The target was 5-hydroxyisourate hydrolase from Alphaproteobacteria, possibly a single domain of the protein, and the binder was a 66-residue minibinder.

Target sequence: MSGRLTTHVLDTSIGFPAEGIRIALYSMENSDKNFIKELTTNSDGRTDQNLLNSEEFFFGHFELNFHVGEYLKSNINNFPNLQGLLYDVIPIKFTIFSDRNYHIPLLLSPFGYSTYLGS

Starting design: DPNELRIRVRYFEDEGSKIYIIPIRFGDIRYDITIVFHGDRVLIQIIRYNDKTGRYRVRYYEFILQ

The two are predicted to dock like this:
Amino acid sequence: MSGRLTTHVLDTSIGFPAEGIRIALYSMENSDKNFIKELTTNSDGRTDQNLLNSEEFFFGHFELNFHVGEYLKSNINNFPNLQGLLYDVIPIKFTIFSDRNYHIPLLLSPFGYSTYLGS
Amino acid sequence: DPNELRIRVRYFEDEGSKIYIIPIRFGDIRYDITIVFHGDRVLIQIIRYNDKTGRYRVRYYEFILQ
Repeated sequence: MSGRLTTHVLDTSIGFPAEGIRIALYSMENSDKNFIKELTTNSDGRTDQNLLNSEEFFFGHFELNFHVGEYLKSNINNFPNLQGLLYDVIPIKFTIFSDRNYHIPLLLSPFGYSTYLGS
Repeated sequence: DPNELRIRVRYFEDEGSKIYIIPIRFGDIRYDITIVFHGDRVLIQIIRYNDKTGRYRVRYYEFILQ
């Protein structure tokens, strides 16, 4: 197949890419979670390799786990008097059902997040 | 002293999306407005944060352009 899976993490509370986010990818089969790959976002908020390259690409049910807790903790000083953090891991379950590029970005803040199919 | 109004616009292109992040700072209050254009859809996120109290509010709006 020629499709790929990619992501991008932007910190919308400061307007910068979110560096250092661990992102774990799983395939879901018969309620079983099968680990595929874990990558960390670079200084551009992207990963240096694709989550799925064309040789790894297949149709199925997937979950991305964005480990945002440590990132948010390390930046908590940007929010004076904030009493605690809401998020630790953000799971996004999705389906790959056609041979195309899938880009699934995370727009992250301590207070809320958004995701959508970007490509 | 942070009594001056400060506004910046940051722009990102991301795989067919156009994303504007607009930090607004005035005193102890800040707003961060995110606007995403993708196809005929517009998503708007508005964060208001109070540095003095630690209180915040988030609102989301979505529109279909014609």

All structures and outcomes here reflect how a prediction model saw the interface, and none was measured at the bench.

The binder met the target with five strands. Its F12, I19 and I21 covered the target's L10, T12 and G15, while its D14 and E15 formed salt bridges with target R46 and R4. Binder S17 and V36 lay against target Y116, and binder I47, Y49, Y56 and V58 gathered around target F111. This design was the first incumbent, the best so far, on which each new mutant was built and against which it was judged. Substitutions always refer to the binder.

## Mutant 1: F12Y

F12Y, in the first strand, left predicted binding about the same. The ring kept target L10 and P17 and exchanged packing against G15 for a hydrogen bond to its backbone, apparently an even trade. The incumbent stayed.

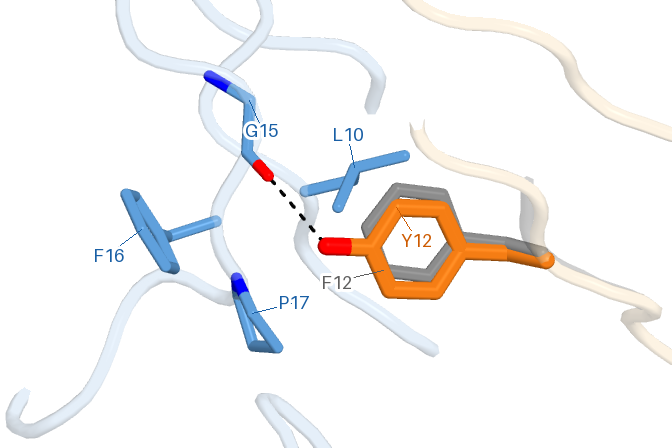
F12Y beside target L10, G15, F16 and P17, with the old side chain in gray, the new one in orange and the target's residues in blue. Each close-up shows one of several predicted models, with close polar atoms joined by dashes; only those that persist from model to model count as bonds in the text.

## Mutant 2: Y56F

Y56F, in the fifth strand, made no appreciable difference to predicted stability and was not kept. Either ring rested against target L82 and F111, suggesting that the hydroxyl added little.

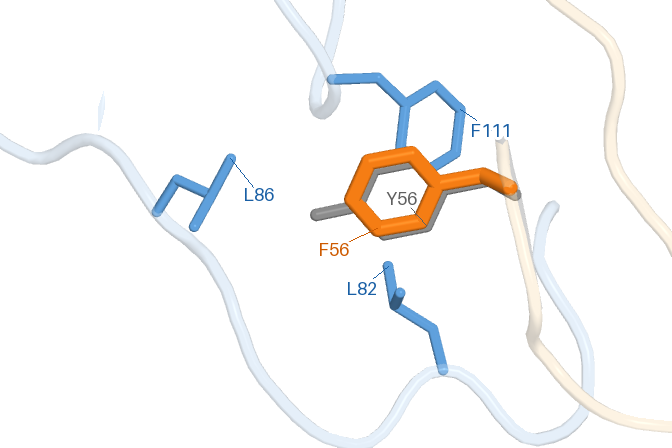
Y56F with target L82, L86 and F111.

## Mutant 3: R30I

R30I, in the third strand, was predicted to impair binding and was dropped. Isoleucine still touched target F79 but could not replace arginine's hydrogen bond to the N78 backbone. Binder Y49 also lost its bonds to the backbone of target F79 and P80, so the cost may have come from a wider disturbance along this loop.

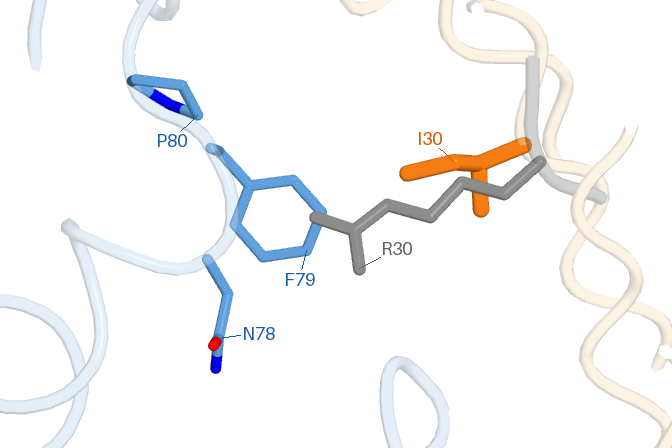
R30I near target N78, F79 and P80.

## Mutant 4: S17L

With S17L, in the second strand, predicted binding was essentially unchanged. Leucine stayed against target Y116 but lacked serine's hydrogen bond to it. Elsewhere, binder R25 gained a bond to the target S13 backbone, while binder Q45 lost its bond to target T12. Serine remained.

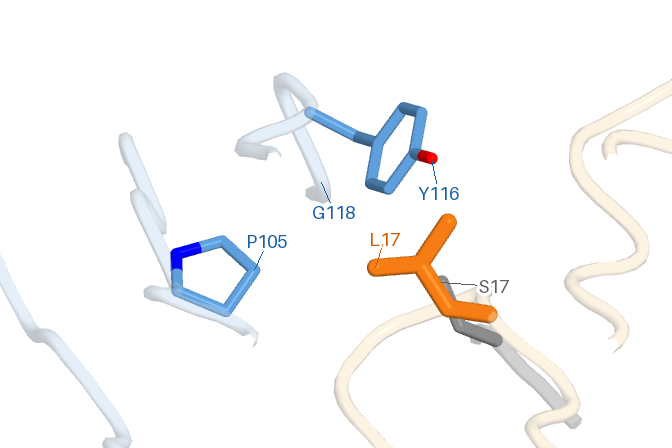
S17L with target P105, Y116 and G118.

## Mutant 5: S17M

S17M was predicted to destabilize the complex and was set aside. Methionine reached target P105 as well as Y116, but the hydrogen bond vanished, along with the salt bridge from binder E15 to target R4. Since leucine had tolerated losing the hydrogen bond, the salt bridge was the more plausible cost.

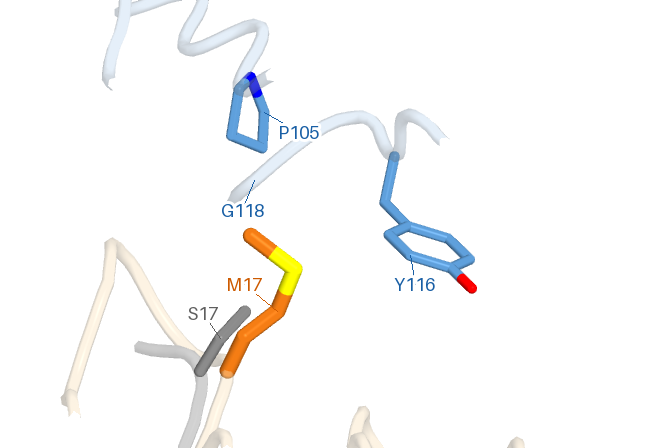
S17M beside target P105, Y116 and G118.

## Mutant 6: S17H

The S17H mutant was predicted to impair binding, so serine stayed. Histidine touched target Y116 without hydrogen bonding to it, just as leucine had. The contacts did not explain why the two fared differently.

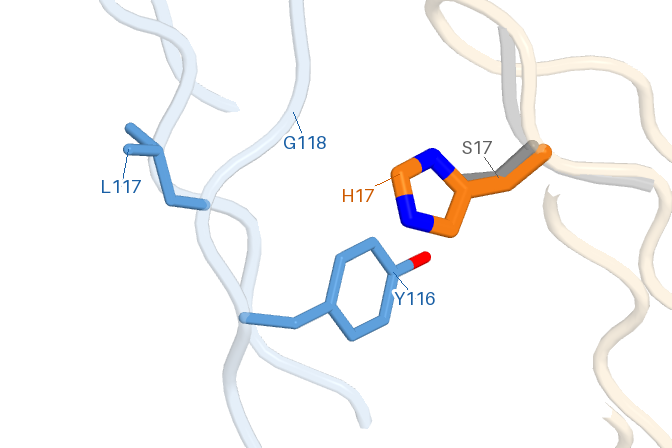
S17H near target Y116, L117 and G118.

## Mutant 7: D51E + Y56P

D51E + Y56P was predicted to stabilize the complex and became the incumbent. In the loop, glutamate preserved the contact with target P80 and the main-chain hydrogen bond to N81. Proline, in the fifth strand, kept target F111 but gave up L82. Meanwhile, binder R30 gained a bond to the target S13 backbone, and binder H38 settled against target Y116. The benefit may have come from a subtle reseating of the binder, and neither substitution could be credited alone.

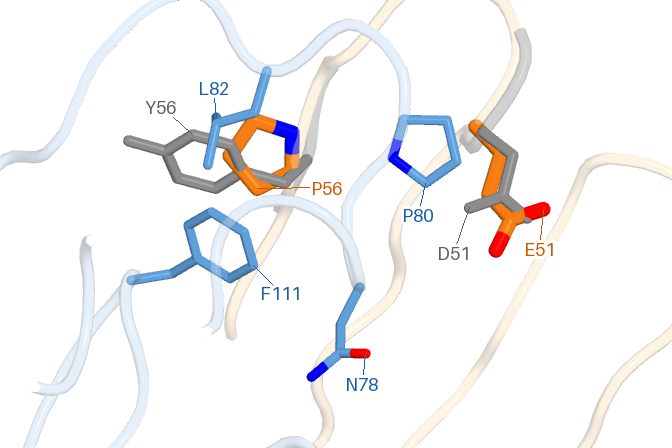
D51E + Y56P with target N78, P80, L82 and F111.

## Mutant 8: R10F + K52E

Predicted stability held level with R10F + K52E, and the pair was not adopted. Phenylalanine in the first strand touched target G15 as arginine had. Loop position 52 bonded to target N81 through its own backbone, which probably explained why reversing its charge was tolerated.

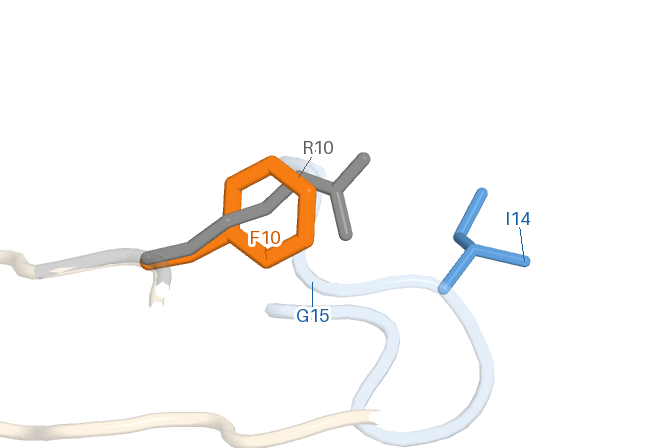
R10F beside target I14 and G15.

## Mutant 9: D28N

D28N was neutral for predicted binding and was not retained. Neither residue at this loop position made lasting contact with the target, so removing the charge had little to act on.

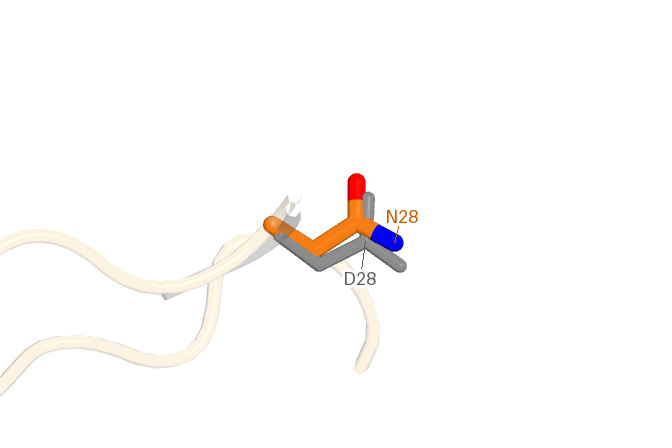
D28N, with no target residue close enough to be drawn.

## Mutant 10: D14Y

D14Y, in the first strand, was predicted to destabilize the complex. Aspartate had hydrogen bonded to target H8 and H103 and paired with R46, whereas tyrosine merely leaned against H8 and R46. This polar, positively charged site seemed to suit a compact carboxylate better than a neutral ring, and aspartate stayed.

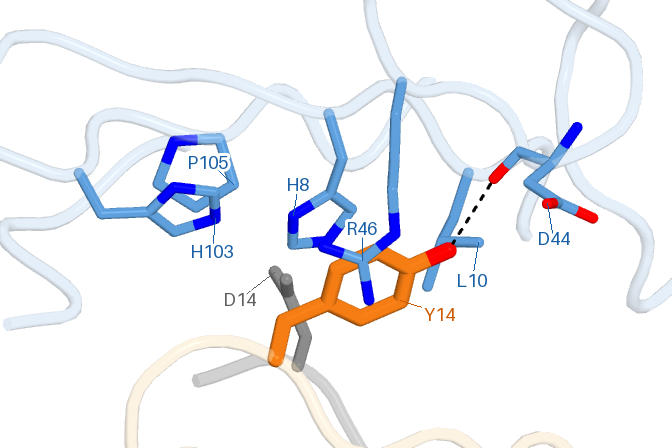
D14Y among target H8, R46, H103 and P105.

## Mutant 11: P23F

P23F, in the second strand, was predicted to improve binding and was carried forward. Proline had made no persistent contact, while phenylalanine spread across target T12, S13, I14 and G15. Covering this loop and the adjoining glycine evidently outweighed the contacts lost by binder F12, I21 and D32 with target P17, G15 and S13, respectively. Removing a proline may also have favored regular strand geometry.

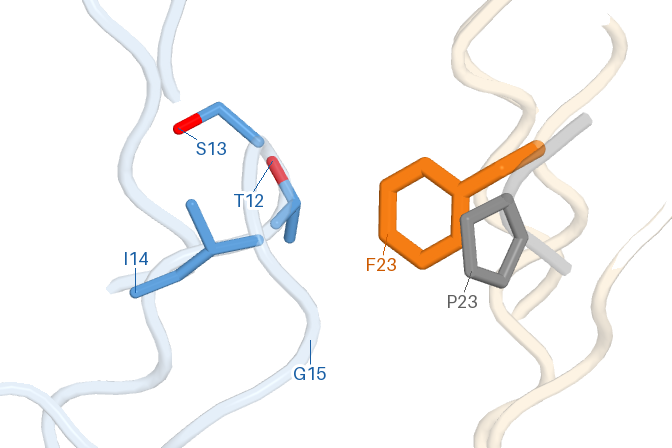
P23F with target T12, S13, I14 and G15.

## Mutant 12: R30H + E51L

R30H + E51L neither improved nor impaired predicted binding, and the incumbent stood. Histidine lost arginine's hold on target S13, N78 and F79, and leucine left P80 while keeping the main-chain bond to N81. New hydrogen bonds from binder Q45 to target T12 and S114 may have compensated. Arginine was thus dispensable in this setting, despite the result with R30I.

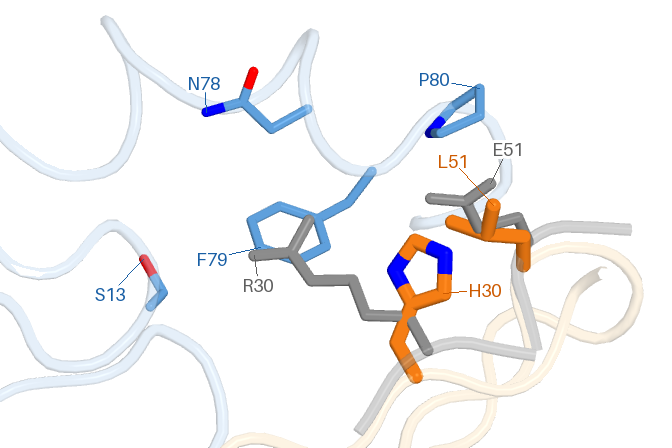
R30H + E51L near target S13, N78, F79 and P80.

## Mutant 13: Y49F

For Y49F, in the fourth strand, predicted stability was about even, and tyrosine was retained. Removing the hydroxyl cost the hydrogen bonds to the backbone of target P80 and L82, but the ring kept F79 and F111 and now nestled against L82. Nonpolar contact appeared sufficient here.

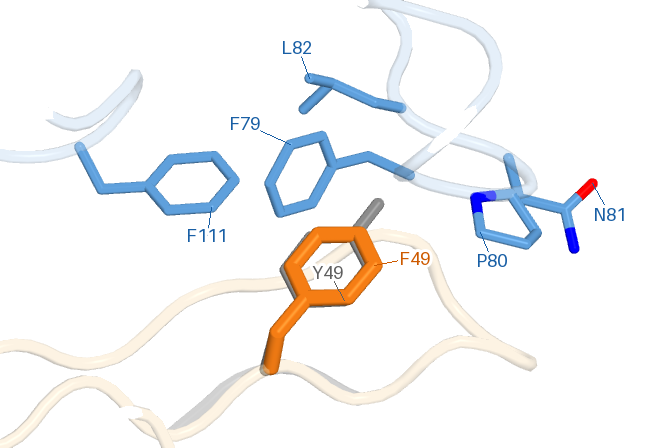
Y49F with target F79, P80, N81, L82 and F111.

## Mutant 14: Q45M

Q45M, also in the fourth strand, was predicted to stabilize the complex and became the incumbent. Glutamine had only grazed the target around T12 and S109 to S114. Methionine fitted against T12, G112 and Y113, and binder I47 gained contact with target S109. A flexible nonpolar chain probably filled this space better than an amide with no steady hydrogen-bond partner.

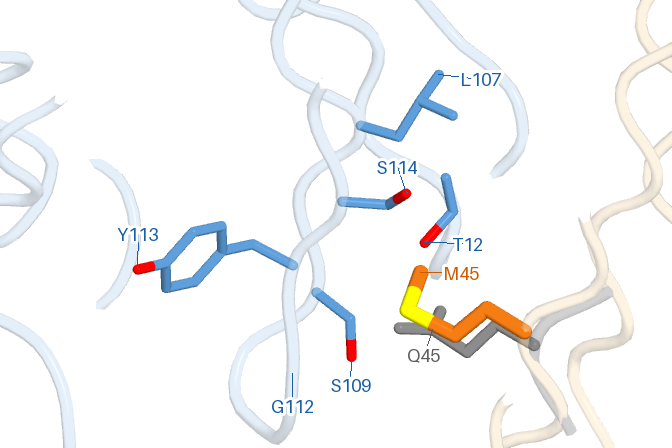
Q45M amid target T12, S109, G112, Y113 and S114.

## Mutant 15: T34R + L43V

T34R + L43V was predicted to impair binding severely and was discarded. Arginine, in the third strand, kept target T12 and added hydrogen bonds to S114 and the L107 backbone. The shorter valine, in the fourth strand, lost leucine's contact with target Y116. Binder M45 also came away from target T12 and Y113, and binder I47 from S109. Arginine may have crowded this patch, though the two substitutions were not separated. The new hydrogen bonds, including those at the target's C-terminus, did not make up the loss.

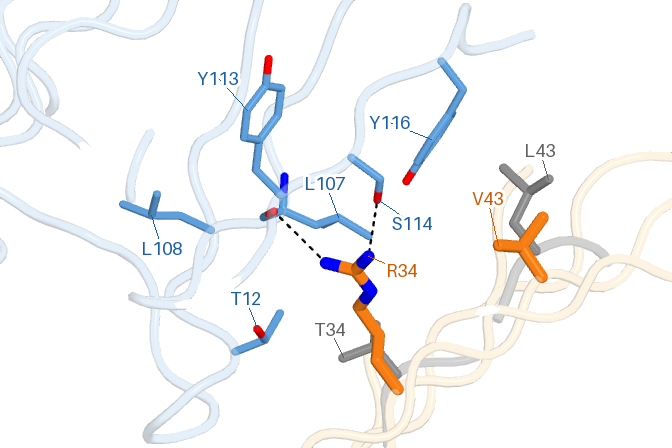
T34R + L43V with target T12, L107, Y113, S114 and Y116.

## Mutant 16: F12Y + Y60M

The combination F12Y + Y60M was predicted to destabilize the complex and was not kept. Tyrosine 12 now hydrogen bonded to target H8 and touched P17, but left G15. Methionine, in the fifth strand, touched target G112 but lost the bond that Y60 had made to the Y113 backbone. The earlier neutral F12Y cast suspicion on Y60M, although the background and the contacts of Y12 had since changed.

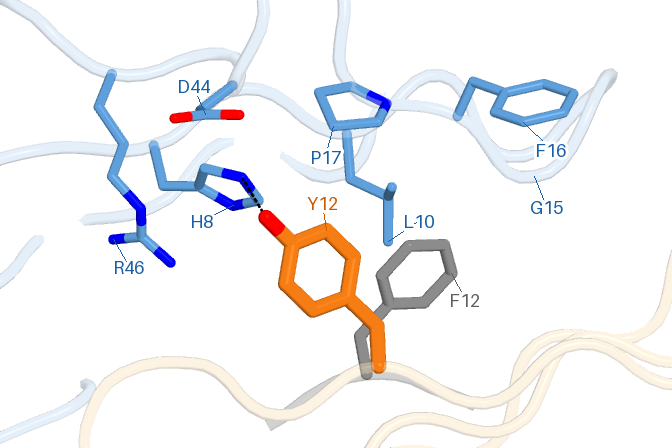
F12Y near target H8, L10, G15 and P17.

## Mutant 17: I21S + H38Y

I21S + H38Y was predicted to impair binding, leaving the incumbent in place. Serine, in the second strand, gave up isoleucine's packing against target L10 and T12. Tyrosine, in the third strand, kept target Y116 but lost G118 and S119, and binder S17 parted from Y116. Either the thinner nonpolar cover or the rearrangement around Y116 could have been responsible.

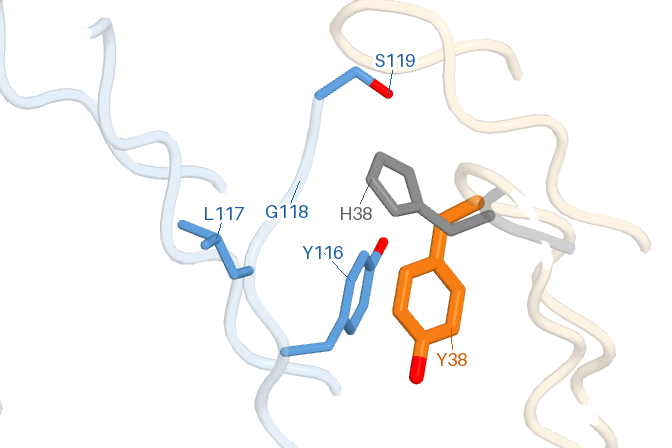
H38Y beside target Y116, L117, G118 and S119.

## What the target wants from a binder

The best design was mutant 14, carrying P23F + Q45M + D51E + Y56P. It was predicted to bind far better than the starting design, and its interface was modelled with confidence.

Final design: DPNELRIRVRYFEDEGSKIYIIFIRFGDIRYDITIVFHGDRVLIMIIRYNEKTGRPRVRYYEFILQ

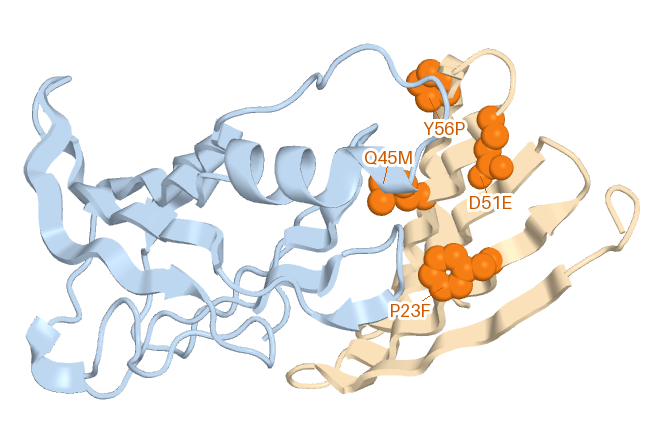
The whole final complex, with the target in pale blue, the binder in pale orange and the side chains that differ from the start as orange spheres.

The predictions favored broad nonpolar coverage of the target's strands and neighboring loops. Binder F12, I19 and I21 covered target L10, an aromatic ring at binder 23 covered target T12 to G15, and methionine at 45 fitted against target T12, G112 and Y113. Binder I47, Y49, P56 and V58 surrounded target F111. Either aromatic tried served at 49, and proline at 56 was favored together with glutamate at 51.

Polar groups were favored where they had specific partners: aspartate at binder 14 for target H8, R46 and H103, and probably glutamate at 15 for target R4 and tyrosine at 60 for the Y113 backbone. Nothing tried surpassed serine at 17 or arginine at 30, while the changes at 10, 28 and 52 mattered little.

The predictions argued against tyrosine at 14, methionine or histidine at 17, and isoleucine at 30, and against the pairs I21S + H38Y, F12Y + Y60M and especially T34R + L43V. Extra hydrogen bonds appeared to be a poor exchange for established packing.